The binder, a nanobody, covered a largely helical surface of NAD(P)H-dependent oxidoreductase subunit E from Bacillota, where aromatic and aliphatic side chains lay among acidic ones. All structures and binding outcomes described here were computed, not measured.

Target sequence: MKIEICVGSSCTMMSAMNILDYFEDWAENMRERAEEAEVEIEEIEVIPIKCRRNCKGAYDASPVVYINGEIIENANNDKILEEIFKVYDFKGLM

Starting nanobody: QVQLQESGGGLVQPGGSLRLSCAASGSISSFELLGWYRQPPGKQREWVATIFRSGSTEYADSVKGRFAISRDNAKNTVYLQMNDLKPEDTAVYYCNAYLNRENSWGQGTQVTVSS

Backbone model:
């Protein structure tokens, strides 16, 4: 699973770095739990990316996050967690 | 850490229904995730259902359409309504709460589905 977090100038002002920090730590906790339980999990990649300005026109969609390429606009931790549960098998670790 | 206590488990015939309750010792309204897991006999614990802070819900494929998770923030209680129960639903059911990268677990309640 790939979590891409836009850290461009618009997104950075809207706490994108807090989102990045949260999910980097979340991914590390998942790896630790998997190792302790001796369970294999799908790799989790948390990647800061440059702003792509995918929202043009009269409104601002920042911060923007992509999960396996699917966009989340006006992202926060709750929205991102909801999308993760749709695409990721936790193997009982969470 | 919140303390969680499950109740409502028991013995039921196939096709029957049960409602599990999970009482929390404190407020549940701020928790990022509230959920149910189960451990079938001789198997690893598996995810069943989650309710998010927003009120959205997600279910394991094996229980979709049969189980419903809900919560009552005023009573600090999470529920699992289990309908059309099958023998493969036999397990110890655990309540789970997730906040700030930490999990809290209940002690579990036994559900047995047998003819």
């Amino acid at each position: 699973m790939k979590i891409e977090i836009c850290v461009g100038s618009s997104c950075t002002m809207m706490s994108a770095m807090n989102i990045l920090d949260y999910f980097e730590d979340w991914a590390e906790n998942m790896r630790e739990r998997a190792e302790e339980a001796e369970v294999e999990i799908e790799e989790i990649e948390v990647i800061p990316i440059k702003c792509r300005r995918n929202c043009k026109g009269a409104y601002d969609a920042s911060p923007v996050v992509y999960i396996n390429g699917e966009i989340i606009e006006n992202a926060n931790n709750d929205k991102i967690l909801e999308e993760i549960f749709k695409v990721y098998d936790f193997k009982g670790l969470m | 850490q919140v303390q969680l206590q499950e109740s409502g488990g028991g013995l039921v015939q196939p096709g029957g229904s049960l409602r599990l309750s999970c009482a929390a010792s404190g407020s549940i309204s701020s928790f990022e995730l509230l959920g149910w897991y189960r451990q079938p006999p001789g198997k690893q614990r598996e995810w069943v259902a989650t309710i998010f802070r927003s009120g959205s819900t997600e279910y394991a494929d094996s229980v979709k359409g049969r189980f419903a998770i809900s919560r009552d923030n005023a009573k600090n209680t999470v529920y699992l309504q289990m309908n059309d129960l099958k023998p493969e639903d036999t397990a110890v059911y655990y309540c789970n709460a997730y906040l700030n990268r930490e999990n809290s677990w209940g002690q579990g309640t036994q559900v047995t589905v047998s003819s």

Residues are numbered sequentially along each chain, not by an antibody scheme. Initially, the binder's Leu33, Trp47, Thr50 and Phe52 gathered around target Phe85, and its Arg53 and Ser54 engaged target Asp78 and Glu82. Each trial applied swaps to the parent sequence, the best binder design up to that point.

## Trial 1: positions 52 and 103

Swapping phenylalanine 52 to aspartate and asparagine 103 to leucine appeared to compromise predicted binding severely. In CDR2, Phe52 had packed against target Glu82 and Phe85, while Asn103 in CDR3 only grazed target Arg33. The variant could not be placed reliably. Replacing an aromatic ring with a negative charge beside a glutamate was a plausible cause, though neither swap was tested alone.

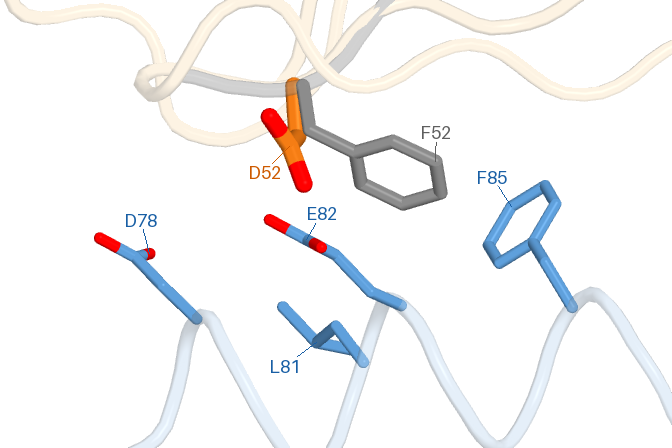
Phenylalanine 52 to aspartate, overlaid on the parent's pose near target Asp78, Leu81, Glu82 and Phe85, with the old side chain gray, the new one orange and target residues blue. In every panel, a dashed line is a polar contact in that particular model; a bond that most other predictions lack is treated as absent in the text.

## Trial 2: positions 99 and 100

Leucine 99 to serine with asparagine 100 to isoleucine seemed favorable to modelled binding. Neither CDR3 position had made steady contact before. Ile100 now packed on target Tyr22, Asp25 and Trp26 and hydrogen-bonded through its backbone to Asn29, while Ser99 merely brushed target Arg33. Covering the aromatic patch probably outweighed losses elsewhere, including binder Arg101's packing on target Asp25. The pair was carried forward.

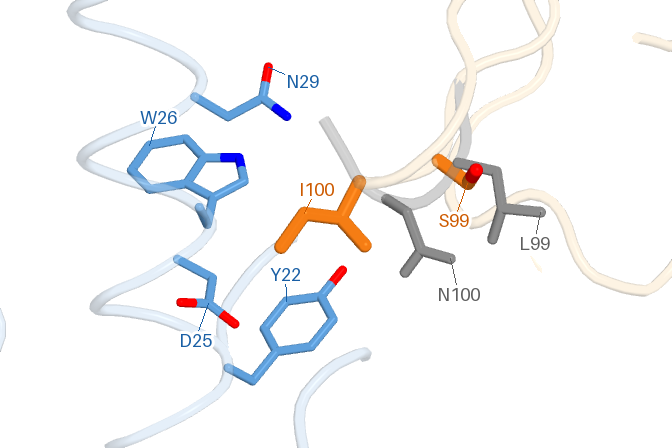
Asparagine 100 to isoleucine and leucine 99 to serine, with the old binder overlaid on the new pose, near target Tyr22, Asp25, Trp26 and Asn29.

## Trial 3: positions 31 and 100

The variant combining phenylalanine 31 to isoleucine and isoleucine 100 to proline was expected to bind far less tightly than the parent sequence. No dependable pose emerged. Phe31 in CDR1 had lacked steady contacts, so suspicion fell on proline, which restricts the backbone and lacks an amide hydrogen where Ile100 had bonded to target Asn29.

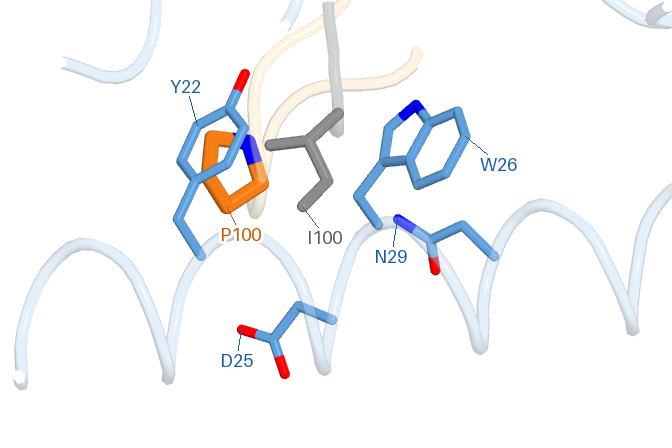
Isoleucine 100 to proline near target Tyr22, Asp25, Trp26 and Asn29.

## Trial 4: positions 33 and 98

Leucine 33 to phenylalanine with tyrosine 98 to alanine appeared to boost predicted binding. In CDR1, Phe33 kept leucine's contacts with target Phe85 and Met94 and added Leu81 and Phe90. In CDR3, Ala98 gave up tyrosine's contacts with target Trp26, Met30 and Arg33, retaining only Met94. The smaller residue may have let the loop settle, since the backbones of binder Ser99 and Ile100 now bonded to target Arg33, and binder Asn103 to the backbone of target Gly92. Both swaps were retained, their contributions unresolved.

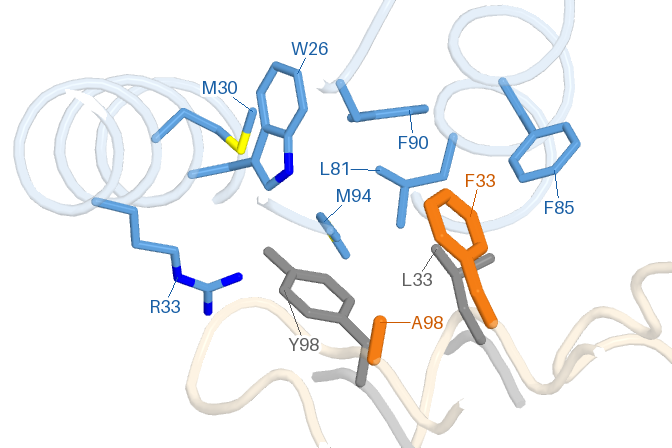
Leucine 33 to phenylalanine and tyrosine 98 to alanine near target Trp26, Met30, Arg33, Leu81, Phe85, Phe90 and Met94.

## Trial 5: position 32

Glutamate 32 to tyrosine seemed inconsequential for computed binding. This CDR1 residue traded a hydrogen bond to target Tyr22 for one to Trp26, and packing on Met94 for packing on Trp26, while staying against Leu81. The exchange was apparently even, and Glu32 was kept.

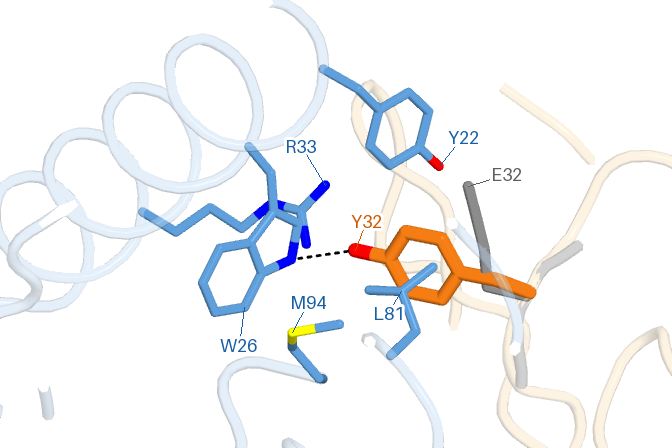
Glutamate 32 to tyrosine near target Tyr22, Trp26, Leu81 and Met94.

## Trial 6: position 33

The phenylalanine 33 to methionine variant was predicted to bind more tightly than the parent sequence. Met33 held target Phe85, Phe90 and Met94 but released Leu81. Binder Tyr37 gained packing on target Gly92, and binder Glu58 on target Phe85 and Lys86. A flexible hydrophobic chain may have fitted this cluster better than a rigid ring. This variant became the parent sequence.

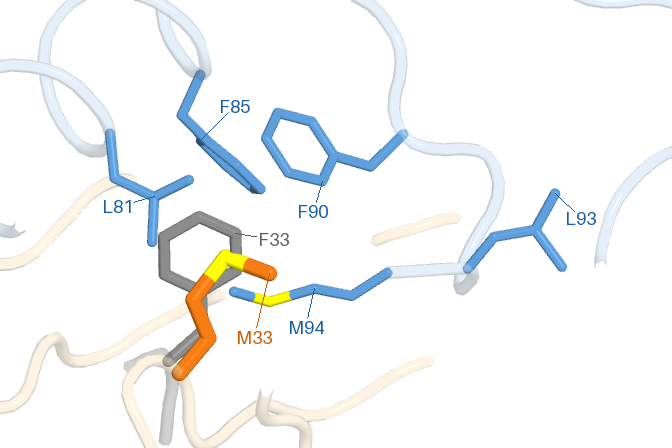
Phenylalanine 33 to methionine near target Leu81, Phe85, Phe90 and Met94.

## Trial 7: position 58

Glutamate 58 to proline appeared neutral in the predictions and was not adopted. This CDR2 position still packed on target Phe85 but left Lys86, and binder Ser56 lost its hydrogen bond to target Glu82. Binder Met33 reached target Leu81, perhaps compensating.

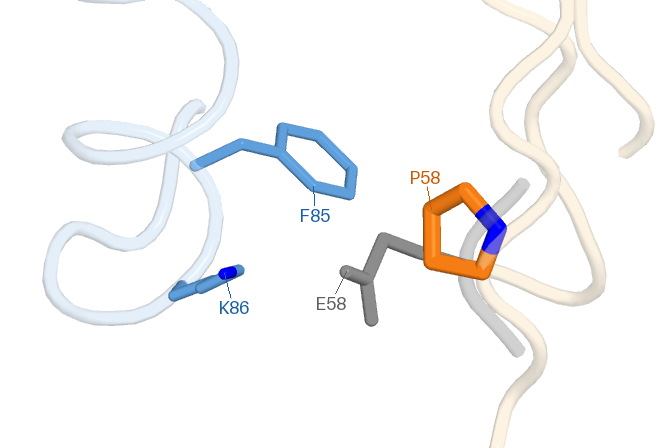
Glutamate 58 to proline near target Phe85 and Lys86.

## Trial 8: positions 99 and 101

Serine 99 to glycine with arginine 101 to glycine seemed strongly unfavorable to modelled binding. Position 99 lost its backbone hydrogen bond to target Arg33, and binder Asn103 its bond to target Gly92. Position 101 made only glancing contact before and after. The glycines may have left CDR3 too flexible, and the parent sequence stood.

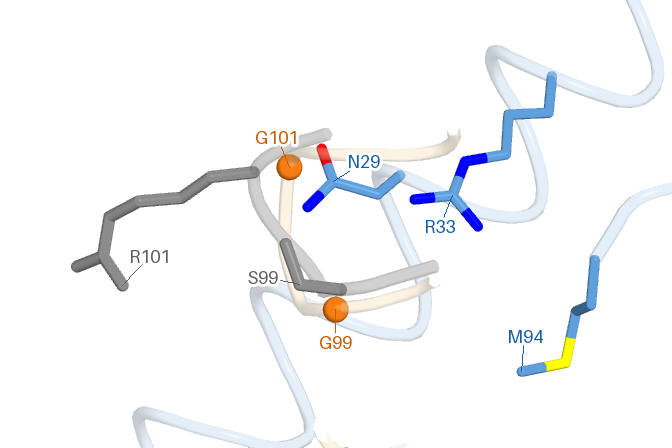
Serine 99 to glycine and arginine 101 to glycine near target Asn29, Arg33 and Met94.

## Trial 9: positions 54 and 103

The variant with serine 54 to leucine and asparagine 103 to aspartate was expected to bind much more weakly. Leu54 packed on target Asp78 and Glu82 but could not replace serine's hydrogen bond to Glu82. Asp103, whose side chain cannot donate a hydrogen bond, lost the link to target Gly92. Either loss could have accounted for its rejection.

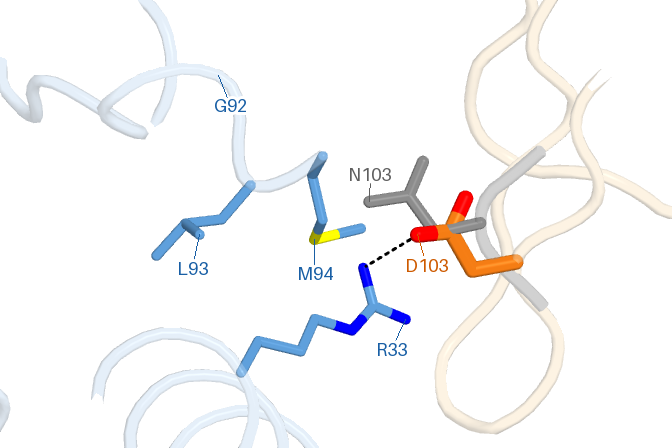
Asparagine 103 to aspartate near target Arg33, Gly92, Leu93 and Met94.

## Trial 10: position 58

Glutamate 58 to valine appeared to leave predicted binding unchanged. Like proline, valine kept target Phe85 and dropped Lys86, suggesting that the lysine contact mattered little. Glu58 remained.

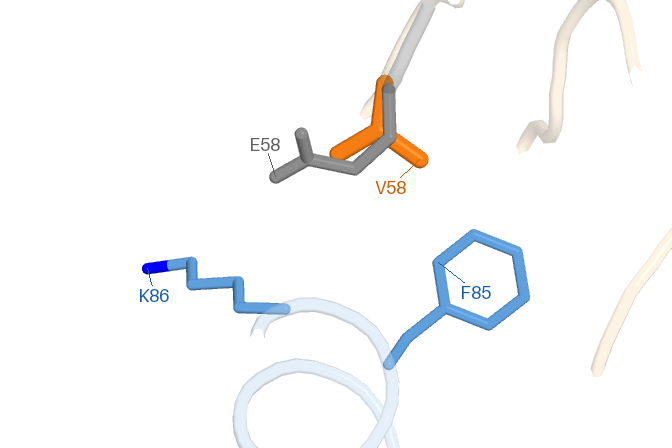
Glutamate 58 to valine near target Phe85 and Lys86.

## Trial 11: positions 50 and 52

Threonine 50 to proline with phenylalanine 52 to tyrosine seemed highly detrimental to computed binding. Both original CDR2 residues had packed on target Phe85, and the variant found no trustworthy pose. Proline may have distorted the strand supporting this contact, although the added tyrosine hydroxyl could not be ruled out.

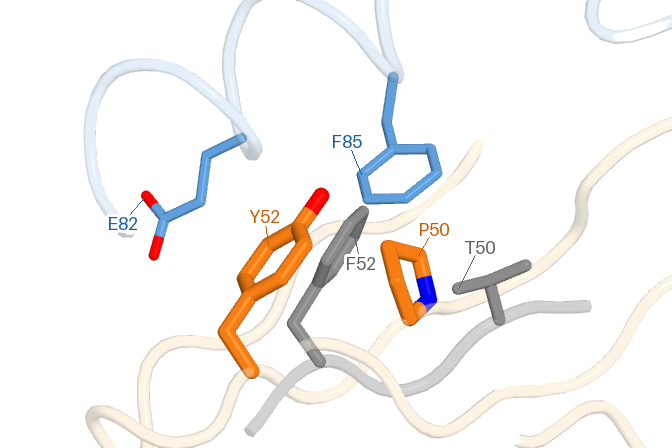
Threonine 50 to proline and phenylalanine 52 to tyrosine near target Glu82 and Phe85.

## Trial 12: positions 32 and 100

The variant pairing glutamate 32 to tyrosine with isoleucine 100 to tyrosine was predicted to bind far less tightly. Tyr32 hydrogen-bonded to target Trp26 and the Met94 backbone instead of Tyr22. Tyr100 kept isoleucine's contacts and added a bond to target Asp25. However, binder Met33 lost target Phe90, and binder Ala98 lost target Met94. Since Tyr32 alone had been neutral in an earlier parent, crowding by Tyr100, or by the rings together, seemed likely.

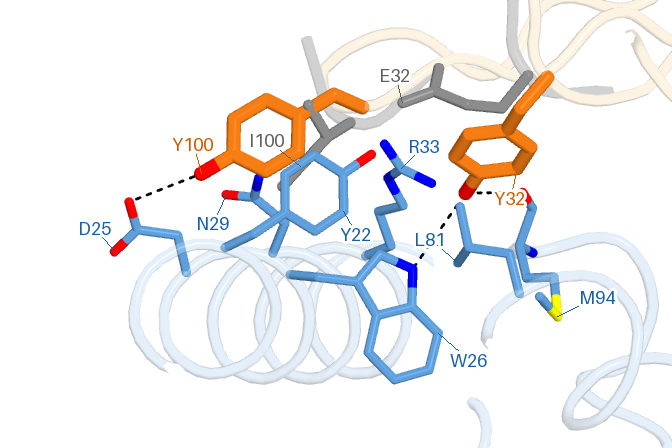
Isoleucine 100 to tyrosine and glutamate 32 to tyrosine near target Tyr22, Asp25, Trp26, Leu81 and Met94.

## Trial 13: positions 98 and 100

Alanine 98 to tyrosine with isoleucine 100 to proline appeared to weaken predicted binding sharply. No reliable pose preserved the packing of position 98 on target Met94 or of position 100 on target Tyr22 and Trp26. Earlier designs had accommodated Tyr98, so proline was again the likelier cause.

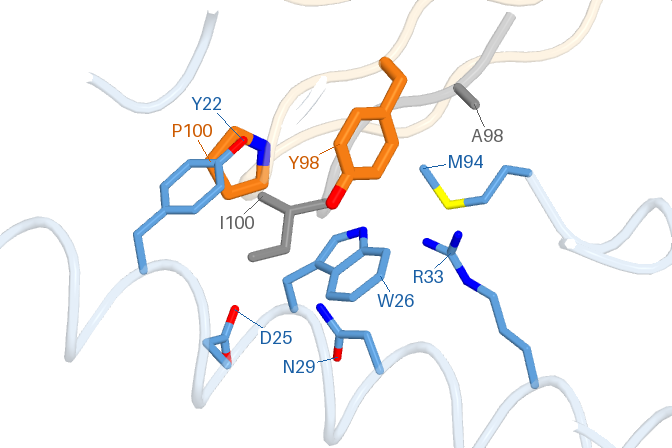
Isoleucine 100 to proline and alanine 98 to tyrosine near target Tyr22, Trp26, Asn29, Arg33 and Met94.

## Trial 14: positions 30 and 99

Serine 30 to aspartate with serine 99 to glycine seemed very unfavorable to modelled binding. Position 30 in CDR1 made no steady contact in either form. As in trial 8, the bonds from binder positions 99 and 103 to target Arg33 and Gly92 disappeared, implicating the shared glycine.

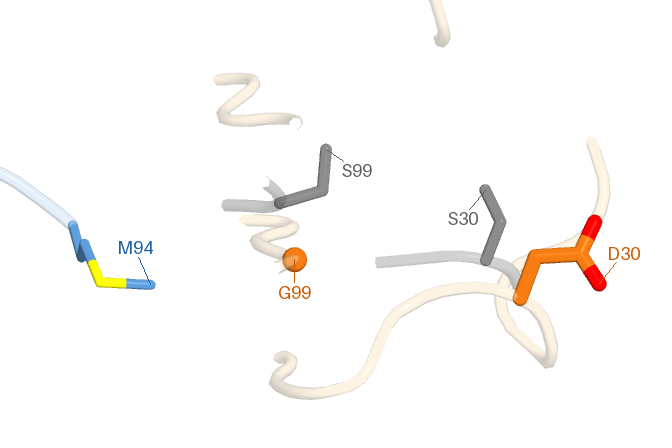
Serine 99 to glycine and serine 30 to aspartate near target Met94.

## Trial 15: positions 99 and 100

The variant with serine 99 to glycine and isoleucine 100 to phenylalanine was expected to bind much less tightly. Both positions kept their contacts, including backbone bonds to target Arg33, and only binder Tyr37 and Glu58 lost packing. The contacts did not explain so large a drop, although glycine at 99 and a ring at 100 had each accompanied earlier declines.

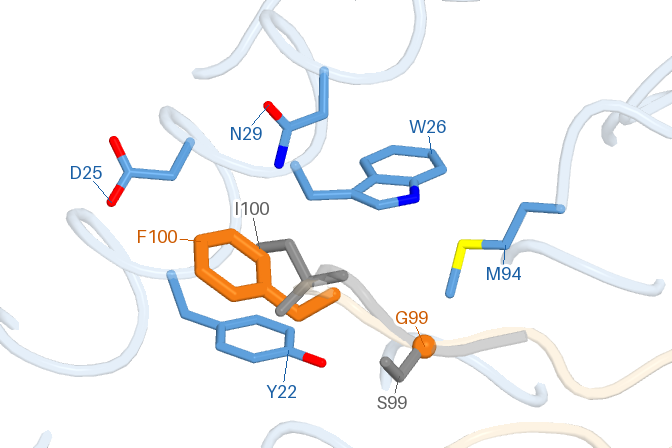
Isoleucine 100 to phenylalanine and serine 99 to glycine near target Tyr22, Asp25, Trp26 and Asn29.

## Trial 16: position 100

Isoleucine 100 to methionine appeared neutral for predicted binding. Met100 still covered target Tyr22, Asp25 and Trp26 and additionally reached Met94, keeping the backbone bond to Arg33 but not to Asn29. Another nonaromatic hydrophobic chain evidently served about as well, and Ile100 stayed.

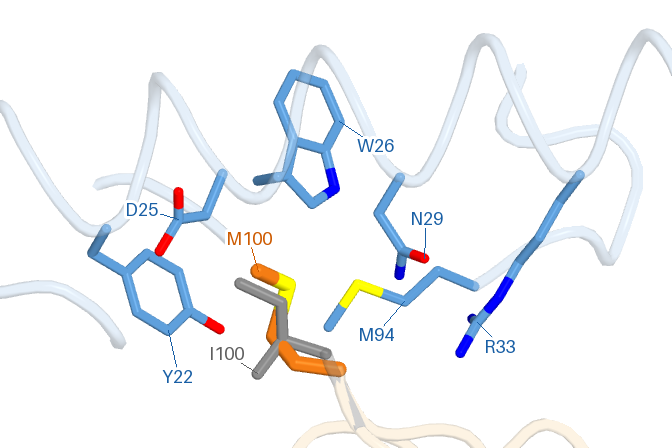
Isoleucine 100 to methionine near target Tyr22, Asp25, Trp26, Asn29 and Met94.

## Trial 17: positions 32 and 98

Glutamate 32 to methionine with alanine 98 to arginine seemed severely unfavorable to computed binding, and the complex could not be modelled with confidence. Methionine could not reproduce glutamate's hydrogen bond to target Tyr22, and arginine introduced bulk and charge where alanine had rested on target Met94. Either may have contributed.

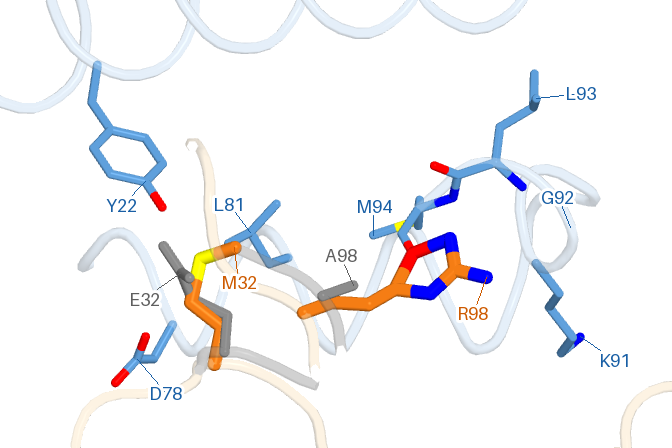
Glutamate 32 to methionine and alanine 98 to arginine near target Tyr22, Leu81, Gly92 and Met94.

## Trial 18: positions 32 and 103

The variant combining glutamate 32 to methionine and asparagine 103 to phenylalanine was predicted to bind far more weakly. Met32 packed on target Tyr22, Asn77, Asp78 and Leu81, while Phe103 lay against target Arg33. This packing apparently could not replace the original side chains' hydrogen bonds to target Tyr22 and Gly92.

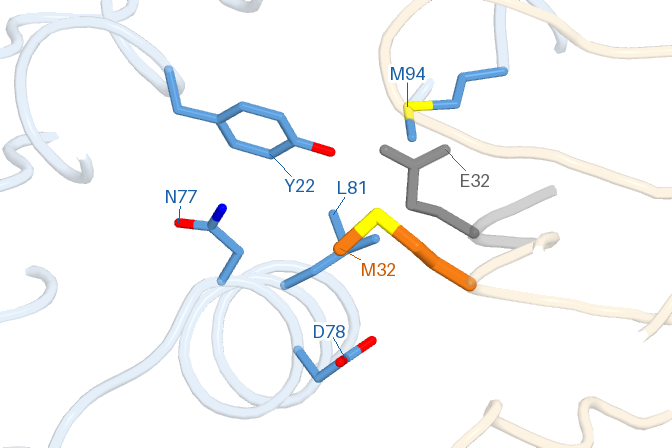
Glutamate 32 to methionine near target Tyr22, Asn77, Asp78, Leu81 and Met94.

## Trial 19: positions 99 and 100

Serine 99 to arginine with isoleucine 100 to asparagine appeared to compromise predicted binding. Asn100 touched target Tyr22 and hydrogen-bonded to Asp25 but left Trp26, and the backbone bonds from these positions to target Asn29 and Arg33 were lost. A polar residue probably suited the aromatic patch poorly, and Arg99 may have been repelled by target Arg33. Neither swap was kept.

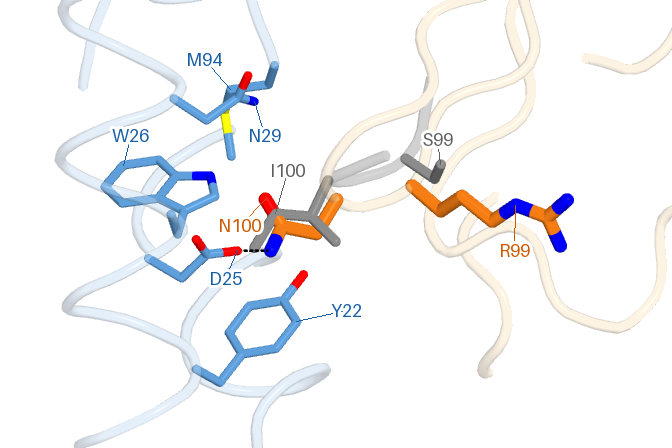
Isoleucine 100 to asparagine and serine 99 to arginine near target Tyr22, Asp25, Trp26 and Asn29.

## The resulting design

The best design was that of trial 6, carrying Met33, Ala98, Ser99 and Ile100. Its interface was modelled with confidence, and its predicted binding far exceeded that of the starting nanobody.

Final sequence: QVQLQESGGGLVQPGGSLRLSCAASGSISSFEMLGWYRQPPGKQREWVATIFRSGSTEYADSVKGRFAISRDNAKNTVYLQMNDLKPEDTAVYYCNAASIRENSWGQGTQVTVSS

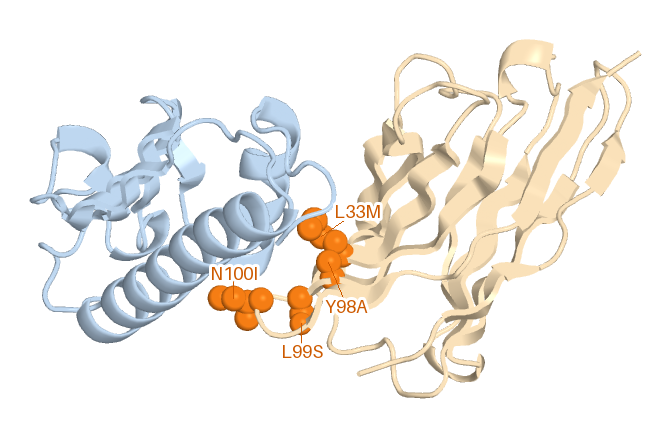
The whole final complex, with the target pale blue, the binder pale orange and side chains that differ from the start as orange spheres.

## What the target favored

The predictions favored hydrophobic cover of two target patches. Around target Phe85, Phe90 and Met94, flexible methionine at binder position 33 was preferred to phenylalanine, with binder Trp47, Thr50 and Phe52 also enclosing Phe85. Target Tyr22 and Trp26 favored isoleucine or methionine at binder position 100, supported by small Ala98 and Ser99, with the loop's backbone bonding to target Arg33.

Polar partners completed the favored interface: binder Glu32 for target Tyr22, Arg53 for Asp78, Ser54 and Ser56 for Glu82, and Asn103 for the Gly92 backbone. Binder position 58 tolerated proline or valine, and position 32 tolerated tyrosine as a lone swap.

The predictions argued against glycine at binder position 99, against proline, aromatic rings or asparagine at 100, and against disturbing the residues around target Phe85 at 50 and 52 or giving up the hydrogen bonds at 32, 54 and 103. These cautions came from paired swaps, so individual blame remained an inference.